Biochemist: The target is a DUF2190 family protein: MAEFVQKGESLNYRNEGSELIRYGEVVVLEERIGVAGIDIPAGSLGTVGVSGVYEMPAETGTAFQMGQTLWWDAENKRLTATKAASGAILAGYAAEAKAAESAAALCKL

The starting antibody Fv is: VH: QVQLQESGAGLVKPSETLSLTCGVAGGSGRGGPGSWIRQPPGKGLEWIGEIHDFGGTYYNPSLKSRVTISVDTSKSQFSLKLSSVTAADTAVYYCARLDFGFRGYLGLAYWGQGTLVTVSS VL: DIQMTQSPSILSASVGDRVTITCRASQSIKKNLAWYQQKPGKAPTLVIYDADKLYSGVPSRFSGTESGTEFTLTISSLQPDDFATYYCQQLSGFPLTFGQGTKLEIK

In silico complex, binder last:
Amino acid sequence: MAEFVQKGESLNYRNEGSELIRYGEVVVLEERIGVAGIDIPAGSLGTVGVSGVYEMPAETGTAFQMGQTLWWDAENKRLTATKAASGAILAGYAAEAKAAESAAALCKL
Amino acid sequence: QVQLQESGAGLVKPSETLSLTCGVAGGSGRGGPGSWIRQPPGKGLEWIGEIHDFGGTYYNPSLKSRVTISVDTSKSQFSLKLSSVTAADTAVYYCARLDFGFRGYLGLAYWGQGTLVTVSS
Amino acid sequence: DIQMTQSPSILSASVGDRVTITCRASQSIKKNLAWYQQKPGKAPTLVIYDADKLYSGVPSRFSGTESGTEFTLTISSLQPDDFATYYCQQLSGFPLTFGQGTKLEIK
Repeated sequence: MAEFVQKGESLNYRNEGSELIRYGEVVVLEERIGVAGIDIPAGSLGTVGVSGVYEMPAETGTAFQMGQTLWWDAENKRLTATKAASGAILAGYAAEAKAAESAAALCKL
Repeated sequence: QVQLQESGAGLVKPSETLSLTCGVAGGSGRGGPGSWIRQPPGKGLEWIGEIHDFGGTYYNPSLKSRVTISVDTSKSQFSLKLSSVTAADTAVYYCARLDFGFRGYLGLAYWGQGTLVTVSS
Repeated sequence: DIQMTQSPSILSASVGDRVTITCRASQSIKKNLAWYQQKPGKAPTLVIYDADKLYSGVPSRFSGTESGTEFTLTISSLQPDDFATYYCQQLSGFPLTFGQGTKLEIK
């Protein structure tokens, strides 16, 4: 049995790290990402957006096609078309084409 | 390129409210929060607080409830009010803008020229 | 609050010298630290962000490093334009505190 709670476009998120998370930062949610909807001080409760189209930093040298699955490269803090061999983090899909030389892309979460 | 300019009265009487406005010009879509910083003559920098374009605020606890920062996005301005001032609030007041890079924080990248506010009878 | 302790308060040096200015945080701030330069009568300017990254337009003789909670600004060969007061600022948690400053003076 399942009961509706909310649309789920944003989730409550407690910052259990030691650093301030700024509004607009990409937040890793185990195997997925969200985008901080507010500044979230260490130990504080805030919100992360988990649905919608976001402009994010992206790898250069690789073009994206609309609908292509995108992954989050946590080390370089950017979108990549390459799924890591282990610990892959799903970002979403390219919301439009990205030219290879562009350093940003639109990602649908 | 972002340009910031402080404006407001340079002389404020004790117990009254200090009021300053920062005009922001030349900004592009991606911007960080607007900040106020002060520097008493001959002394160091003190972070007063910040405001996001959406109105979210954070203040230095040392100024407690005396400070209010507000934003008027239609005029590309943000403002500082500091109530119940004393001579200890005499300082150069700066507005500044924190810049976010996609790969991290860039610090306070843009500063106004600063304005001296003197609290005196 | 995260306290930032800067040392020395005053540093005397000659053109061409290698100088080092230190900030220590009262707790871990990872790489969330910026360095600023301020000349008399002027607003501060950003020199280093993210502890070790050079801000655009800043000469390459400036560098930043960190070890634990200790952060260092180094100028490898002082130029006349470098005599100023330097501040660190932590960006890890509110309030976004500054160090008390280091005045770099000509010897």

Structural biologist: All the structures and binding effects here come from computation, not measurement.

Biochemist: Numbering each chain sequentially, the first round is heavy-chain F102L. Would it be preferred over the starting design?

Structural biologist: Yes, it is predicted to bind better and becomes the running best. In CDR-H3, Phe102 rests against target Met56 and Pro57. Leucine keeps both and also reaches Glu55, so an aliphatic side chain may fit this patch better than a flat ring.

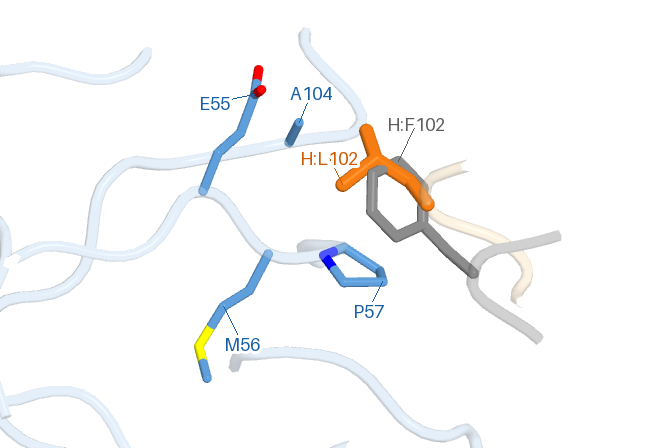
Heavy-chain F102L is shown with the old side chain gray, the new one orange, and target Glu55, Met56, Pro57 and Ala104 blue. These views use one predicted model apiece and draw its polar contacts as dashes; the text counts only contacts that most of the models share.

Biochemist: Does the variant with heavy-chain F54Y and Y105M bind less well than the running best?

Structural biologist: Yes, less well, by prediction. In CDR-H2, Tyr54 keeps phenylalanine's contact with target Tyr23, adds Ile38 and hydrogen-bonds to the Asp39 backbone. But in CDR-H3, Met105 loses tyrosine's packing against target Arg22 and its hydrogen bond to the Tyr23 backbone. New contacts elsewhere, including heavy-chain His52 against target Tyr23, don't compensate. Neither edit can be blamed alone.

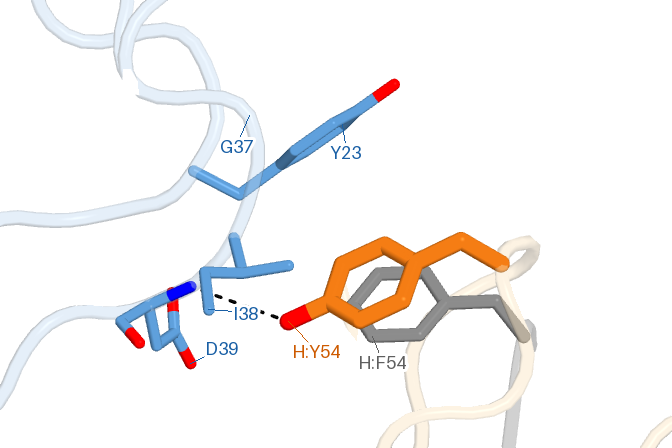
Heavy-chain F54Y is shown with target Tyr23, Gly37, Ile38 and Asp39.

Biochemist: Would one anticipate weaker binding from heavy-chain G56Q?

Structural biologist: No, better binding is expected, and the edit is kept. Gly56 in CDR-H2 has no lasting contact, whereas glutamine lies against target Asp39 and hydrogen-bonds to its backbone. Its amide apparently reaches a partner that glycine cannot.

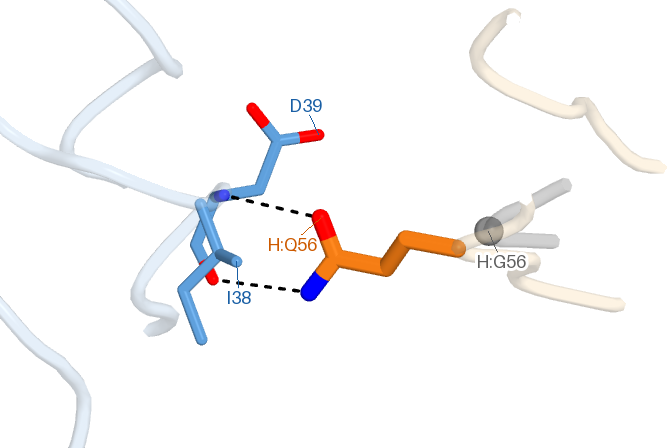
Heavy-chain G56Q is shown with target Ile38 and Asp39.

Biochemist: Would heavy-chain Q56L be preferred over that new running best?

Structural biologist: No, the running best is predicted to bind far better. Leucine trades the contacts with target Asp39 for one with Ile38, which heavy-chain Phe54 stops touching. Leucine's side chain cannot hydrogen-bond, which probably contributes.

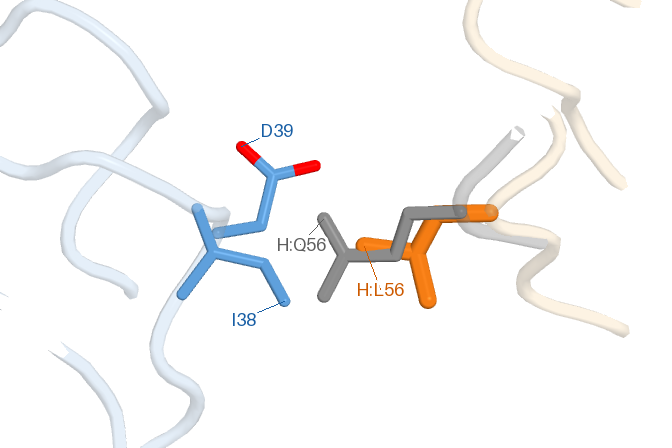
Heavy-chain Q56L appears beside target Ile38 and Asp39.

Biochemist: Does the heavy-chain Y105F variant bind less well?

Structural biologist: Yes, its modelled binding is weaker. The ring still lies against target Arg22, but the hydrogen bond to the Tyr23 backbone disappears. Since only the hydroxyl is removed, that bond seems to matter.

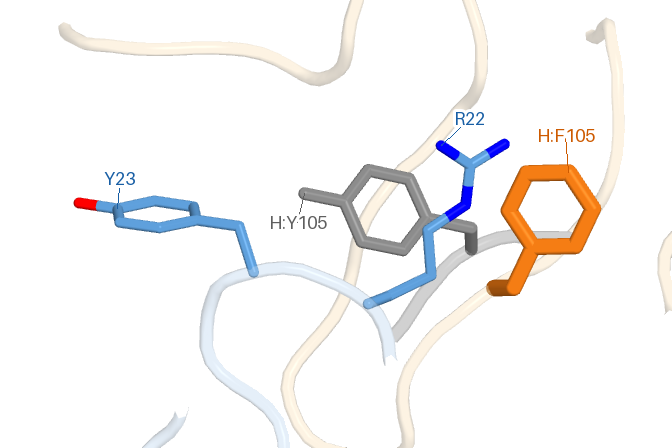
Heavy-chain Y105F is shown with target Arg22 and Tyr23.

Biochemist: Would one anticipate weaker binding from heavy-chain F54N with light-chain S92A?

Structural biologist: Yes, far weaker binding is expected. Phe54 sits against target Tyr23 and Ile38, while asparagine only grazes Ile38, and heavy-chain Gln56 loses its packing against target Asp39. In CDR-L3, Ala92 keeps serine's backbone-to-backbone hydrogen bond with target Leu20. The contacts point toward the lost ring, but this round doesn't separate the edits.

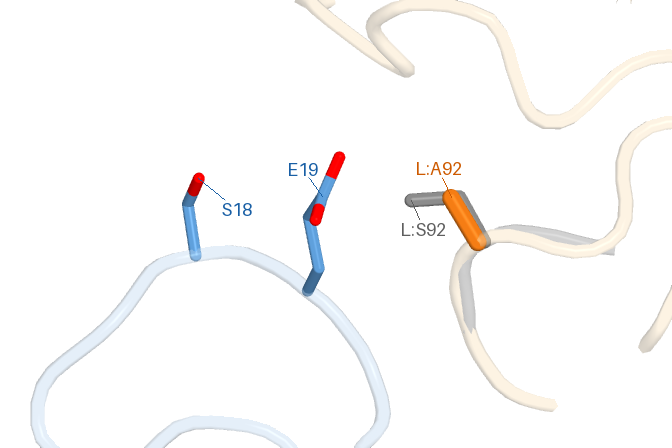
Light-chain S92A is shown with target Ser18 and Glu19.

Biochemist: Would heavy-chain Y105E be preferred for engaging the target?

Structural biologist: No, the running best is computed to bind far better. Glutamate might seem a partner for target Arg22, but it sacrifices the ring that lies there. The variant can't be placed reliably on the target, so its contacts are unknown.

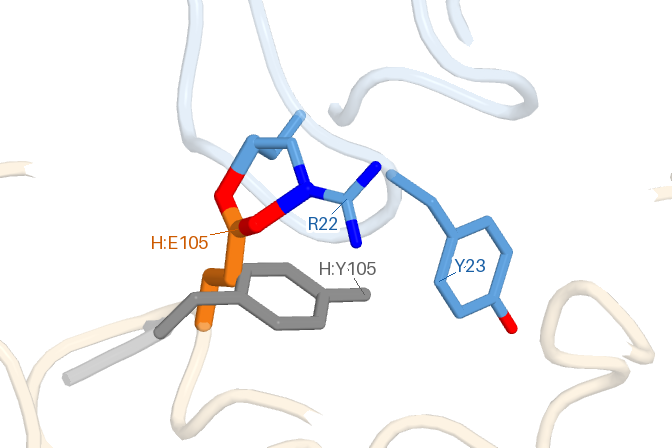
Heavy-chain Y105E appears beside target Arg22 and Tyr23.

Biochemist: Does the heavy-chain F54I variant bind less well?

Structural biologist: Yes, less well in the prediction. Isoleucine holds neither of phenylalanine's contacts, with target Tyr23 or Ile38. Being hydrophobic seems insufficient without the ring's reach and shape.

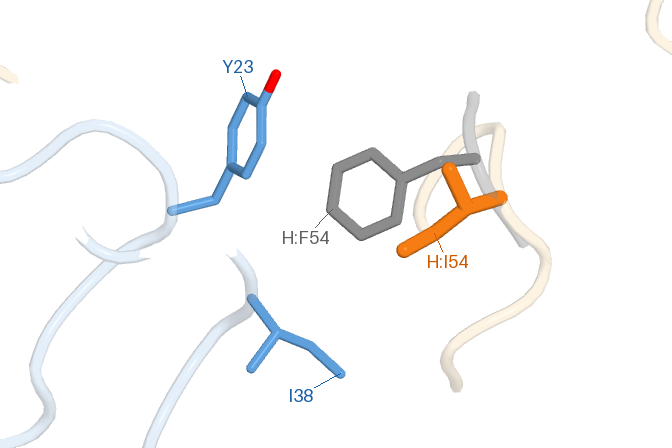
Heavy-chain F54I is shown with target Tyr23 and Ile38.

Biochemist: Would one anticipate weaker binding from heavy-chain L102W plus light-chain K30Y?

Structural biologist: Yes, much weaker binding is predicted. In the running best, Leu102 nestles against target Met56, Pro57 and Ala104, while Lys30 in CDR-L1 forms a salt bridge with target Glu19. Tryptophan may be too bulky, and tyrosine removes the charge, but the edits come together and yield no trustworthy structure, so the cause stays open.

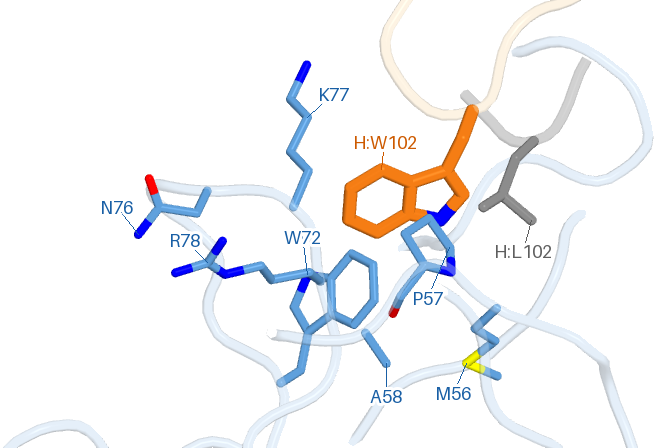
Heavy-chain L102W is laid onto the earlier design's pose, near target residues including Met56, Pro57 and Trp72.

Biochemist: Would heavy-chain Q56N with light-chain S92A be preferred?

Structural biologist: No, predicted binding strongly favors the running best. There, Gln56 bonds to the backbone of target Asp39, and Ser92 to that of target Leu20. Asparagine may be too short to do glutamine's job, but the variant's placement is uncertain, and alanine could contribute too.

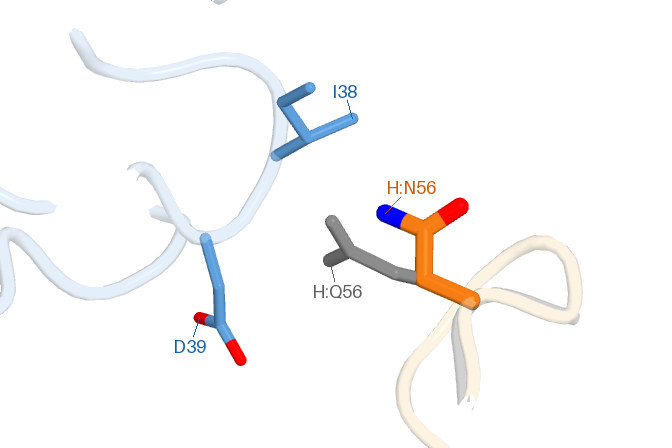
Heavy-chain Q56N is laid onto the earlier design's pose, beside target Ile38 and Asp39.

Biochemist: Does the heavy-chain Y105A variant bind less well?

Structural biologist: Yes, far less well, as computed. No dependable arrangement emerges, though a methyl group presumably can neither cover target Arg22 nor replace tyrosine's bond to the Tyr23 backbone.

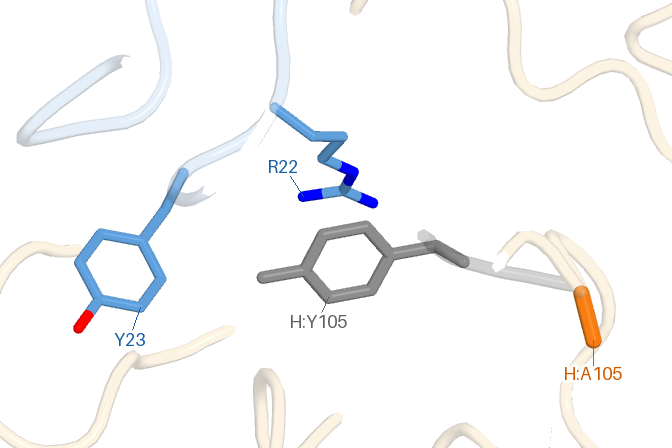
Heavy-chain Y105A is laid onto the earlier design's pose, beside target Arg22 and Tyr23.

Biochemist: Would one anticipate weaker binding from heavy-chain Y58F and F100M together?

Structural biologist: No, better binding is expected, and both join the running best. In CDR-H2, Phe58 stays against target Asp39 and Pro41 but gives up tyrosine's hydrogen bond to the Asp39 backbone. In CDR-H3, Phe100 only brushes target Tyr23, and methionine makes no persistent contact. These contacts don't explain the gain, and neither edit can take the credit alone.

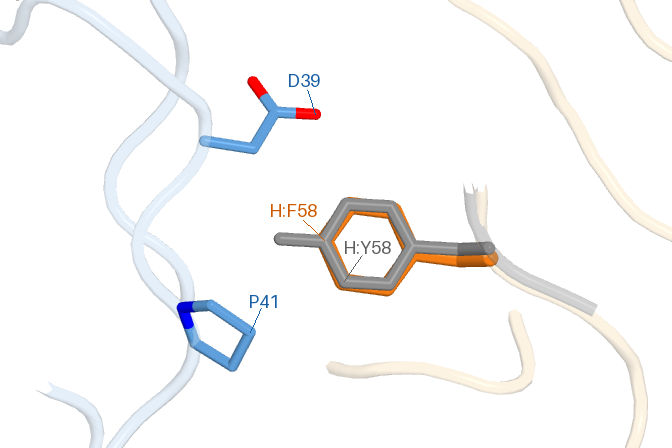
Heavy-chain Y58F is shown with target Asp39 and Pro41.

Biochemist: Would heavy-chain R30H with F54M be preferred over that design?

Structural biologist: No, the running best is modelled to bind far better. Arg30 in CDR-H1 skims target Glu55, which histidine doesn't. Met54 keeps target Ile38 but loses Tyr23. Losing the ring, the positive charge or both could be responsible.

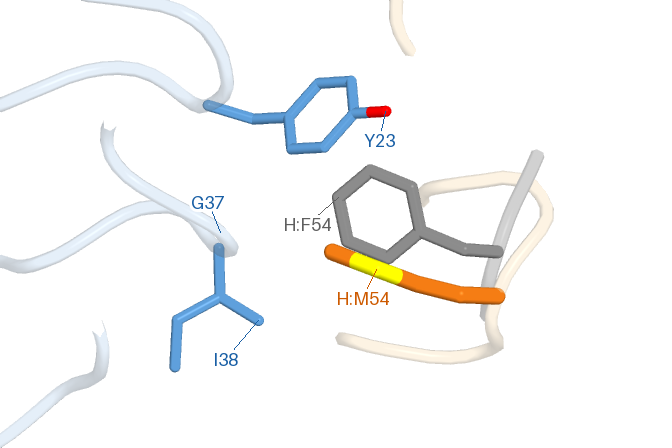
Heavy-chain F54M is shown with target Tyr23, Gly37 and Ile38.

Biochemist: Does the heavy-chain L102M variant bind less well?

Structural biologist: No, it is predicted to bind about as well, so leucine stays. Methionine still covers target Met56 and Pro57, touching Glu55 instead of Ala104. This patch seems to accept either medium-sized, nonaromatic hydrophobic side chain.

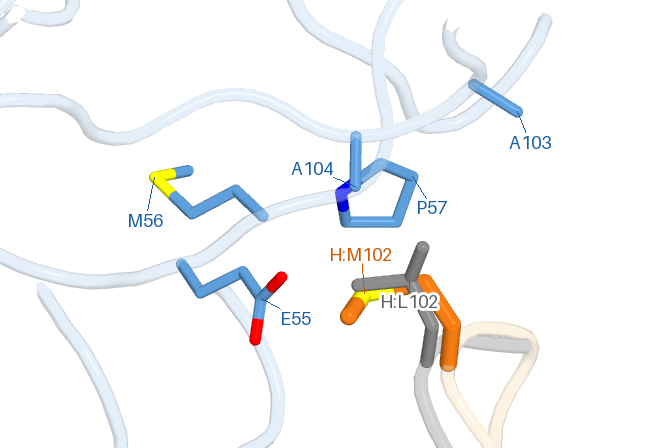
Heavy-chain L102M is shown with target Glu55, Met56, Pro57, Ala103 and Ala104.

Biochemist: Would one anticipate weaker binding from heavy-chain Y105H?

Structural biologist: Yes, weaker binding is expected. Histidine keeps a ring against target Arg22 and adds Glu25, but lacks the bond to the Tyr23 backbone. As with phenylalanine, a ring seems to do only part of tyrosine's work.

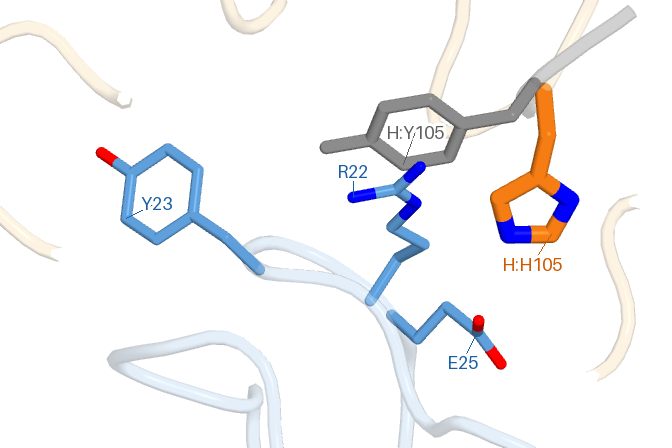
Heavy-chain Y105H is shown with target Arg22, Tyr23 and Glu25.

Biochemist: Which design is best overall?

Structural biologist: The one carrying heavy-chain G56Q, Y58F, F100M and F102L. It is predicted to bind far better than the start, with a confidently modelled interface. Its sequence is: VH: QVQLQESGAGLVKPSETLSLTCGVAGGSGRGGPGSWIRQPPGKGLEWIGEIHDFGQTFYNPSLKSRVTISVDTSKSQFSLKLSSVTAADTAVYYCARLDMGLRGYLGLAYWGQGTLVTVSS VL: DIQMTQSPSILSASVGDRVTITCRASQSIKKNLAWYQQKPGKAPTLVIYDADKLYSGVPSRFSGTESGTEFTLTISSLQPDDFATYYCQQLSGFPLTFGQGTKLEIK

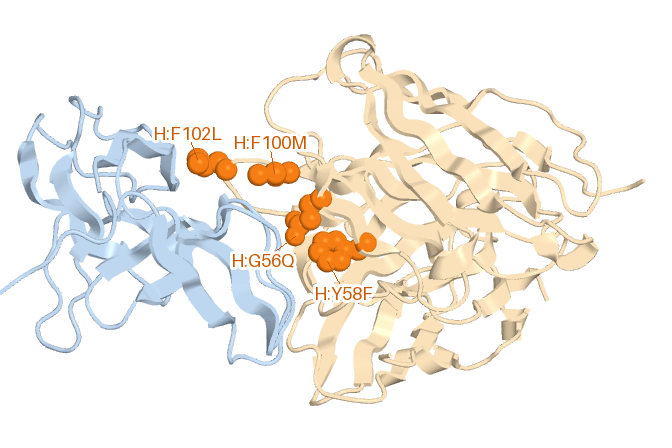
The whole final complex shows the target pale blue and the binder pale orange, with side chains that differ from the start as orange spheres.

Biochemist: So what does this target want from a binder?

Structural biologist: On the heavy chain, the predictions favor Tyr105, with its ring against target Arg22 and its hydroxyl at the Tyr23 backbone, and Phe54 across target Tyr23 and Ile38. Around target Asp39, they favor a long amide at heavy-chain position 56 and a ring at 58, whose hydroxyl is dispensable, at least alongside F100M. Target Met56 and Pro57 suit leucine or methionine at heavy-chain position 102.

The modelled interface also rests on salt bridges from heavy-chain Glu50 to target Arg22 and light-chain Lys30 to target Glu19. Heavy-chain His52 hydrogen-bonds to target Asp39, and light-chain Asn32, Ser92 and Phe94 engage target Glu19, Leu20 and Pro41. None of these binder residues is edited alone, so their preferences remain open.

The predictions disfavor replacing heavy-chain Tyr105, especially with glutamate or alanine, removing the ring at 54, or putting leucine at 56. Paired edits also suggest caution with a shorter amide at 56 or tryptophan at 102.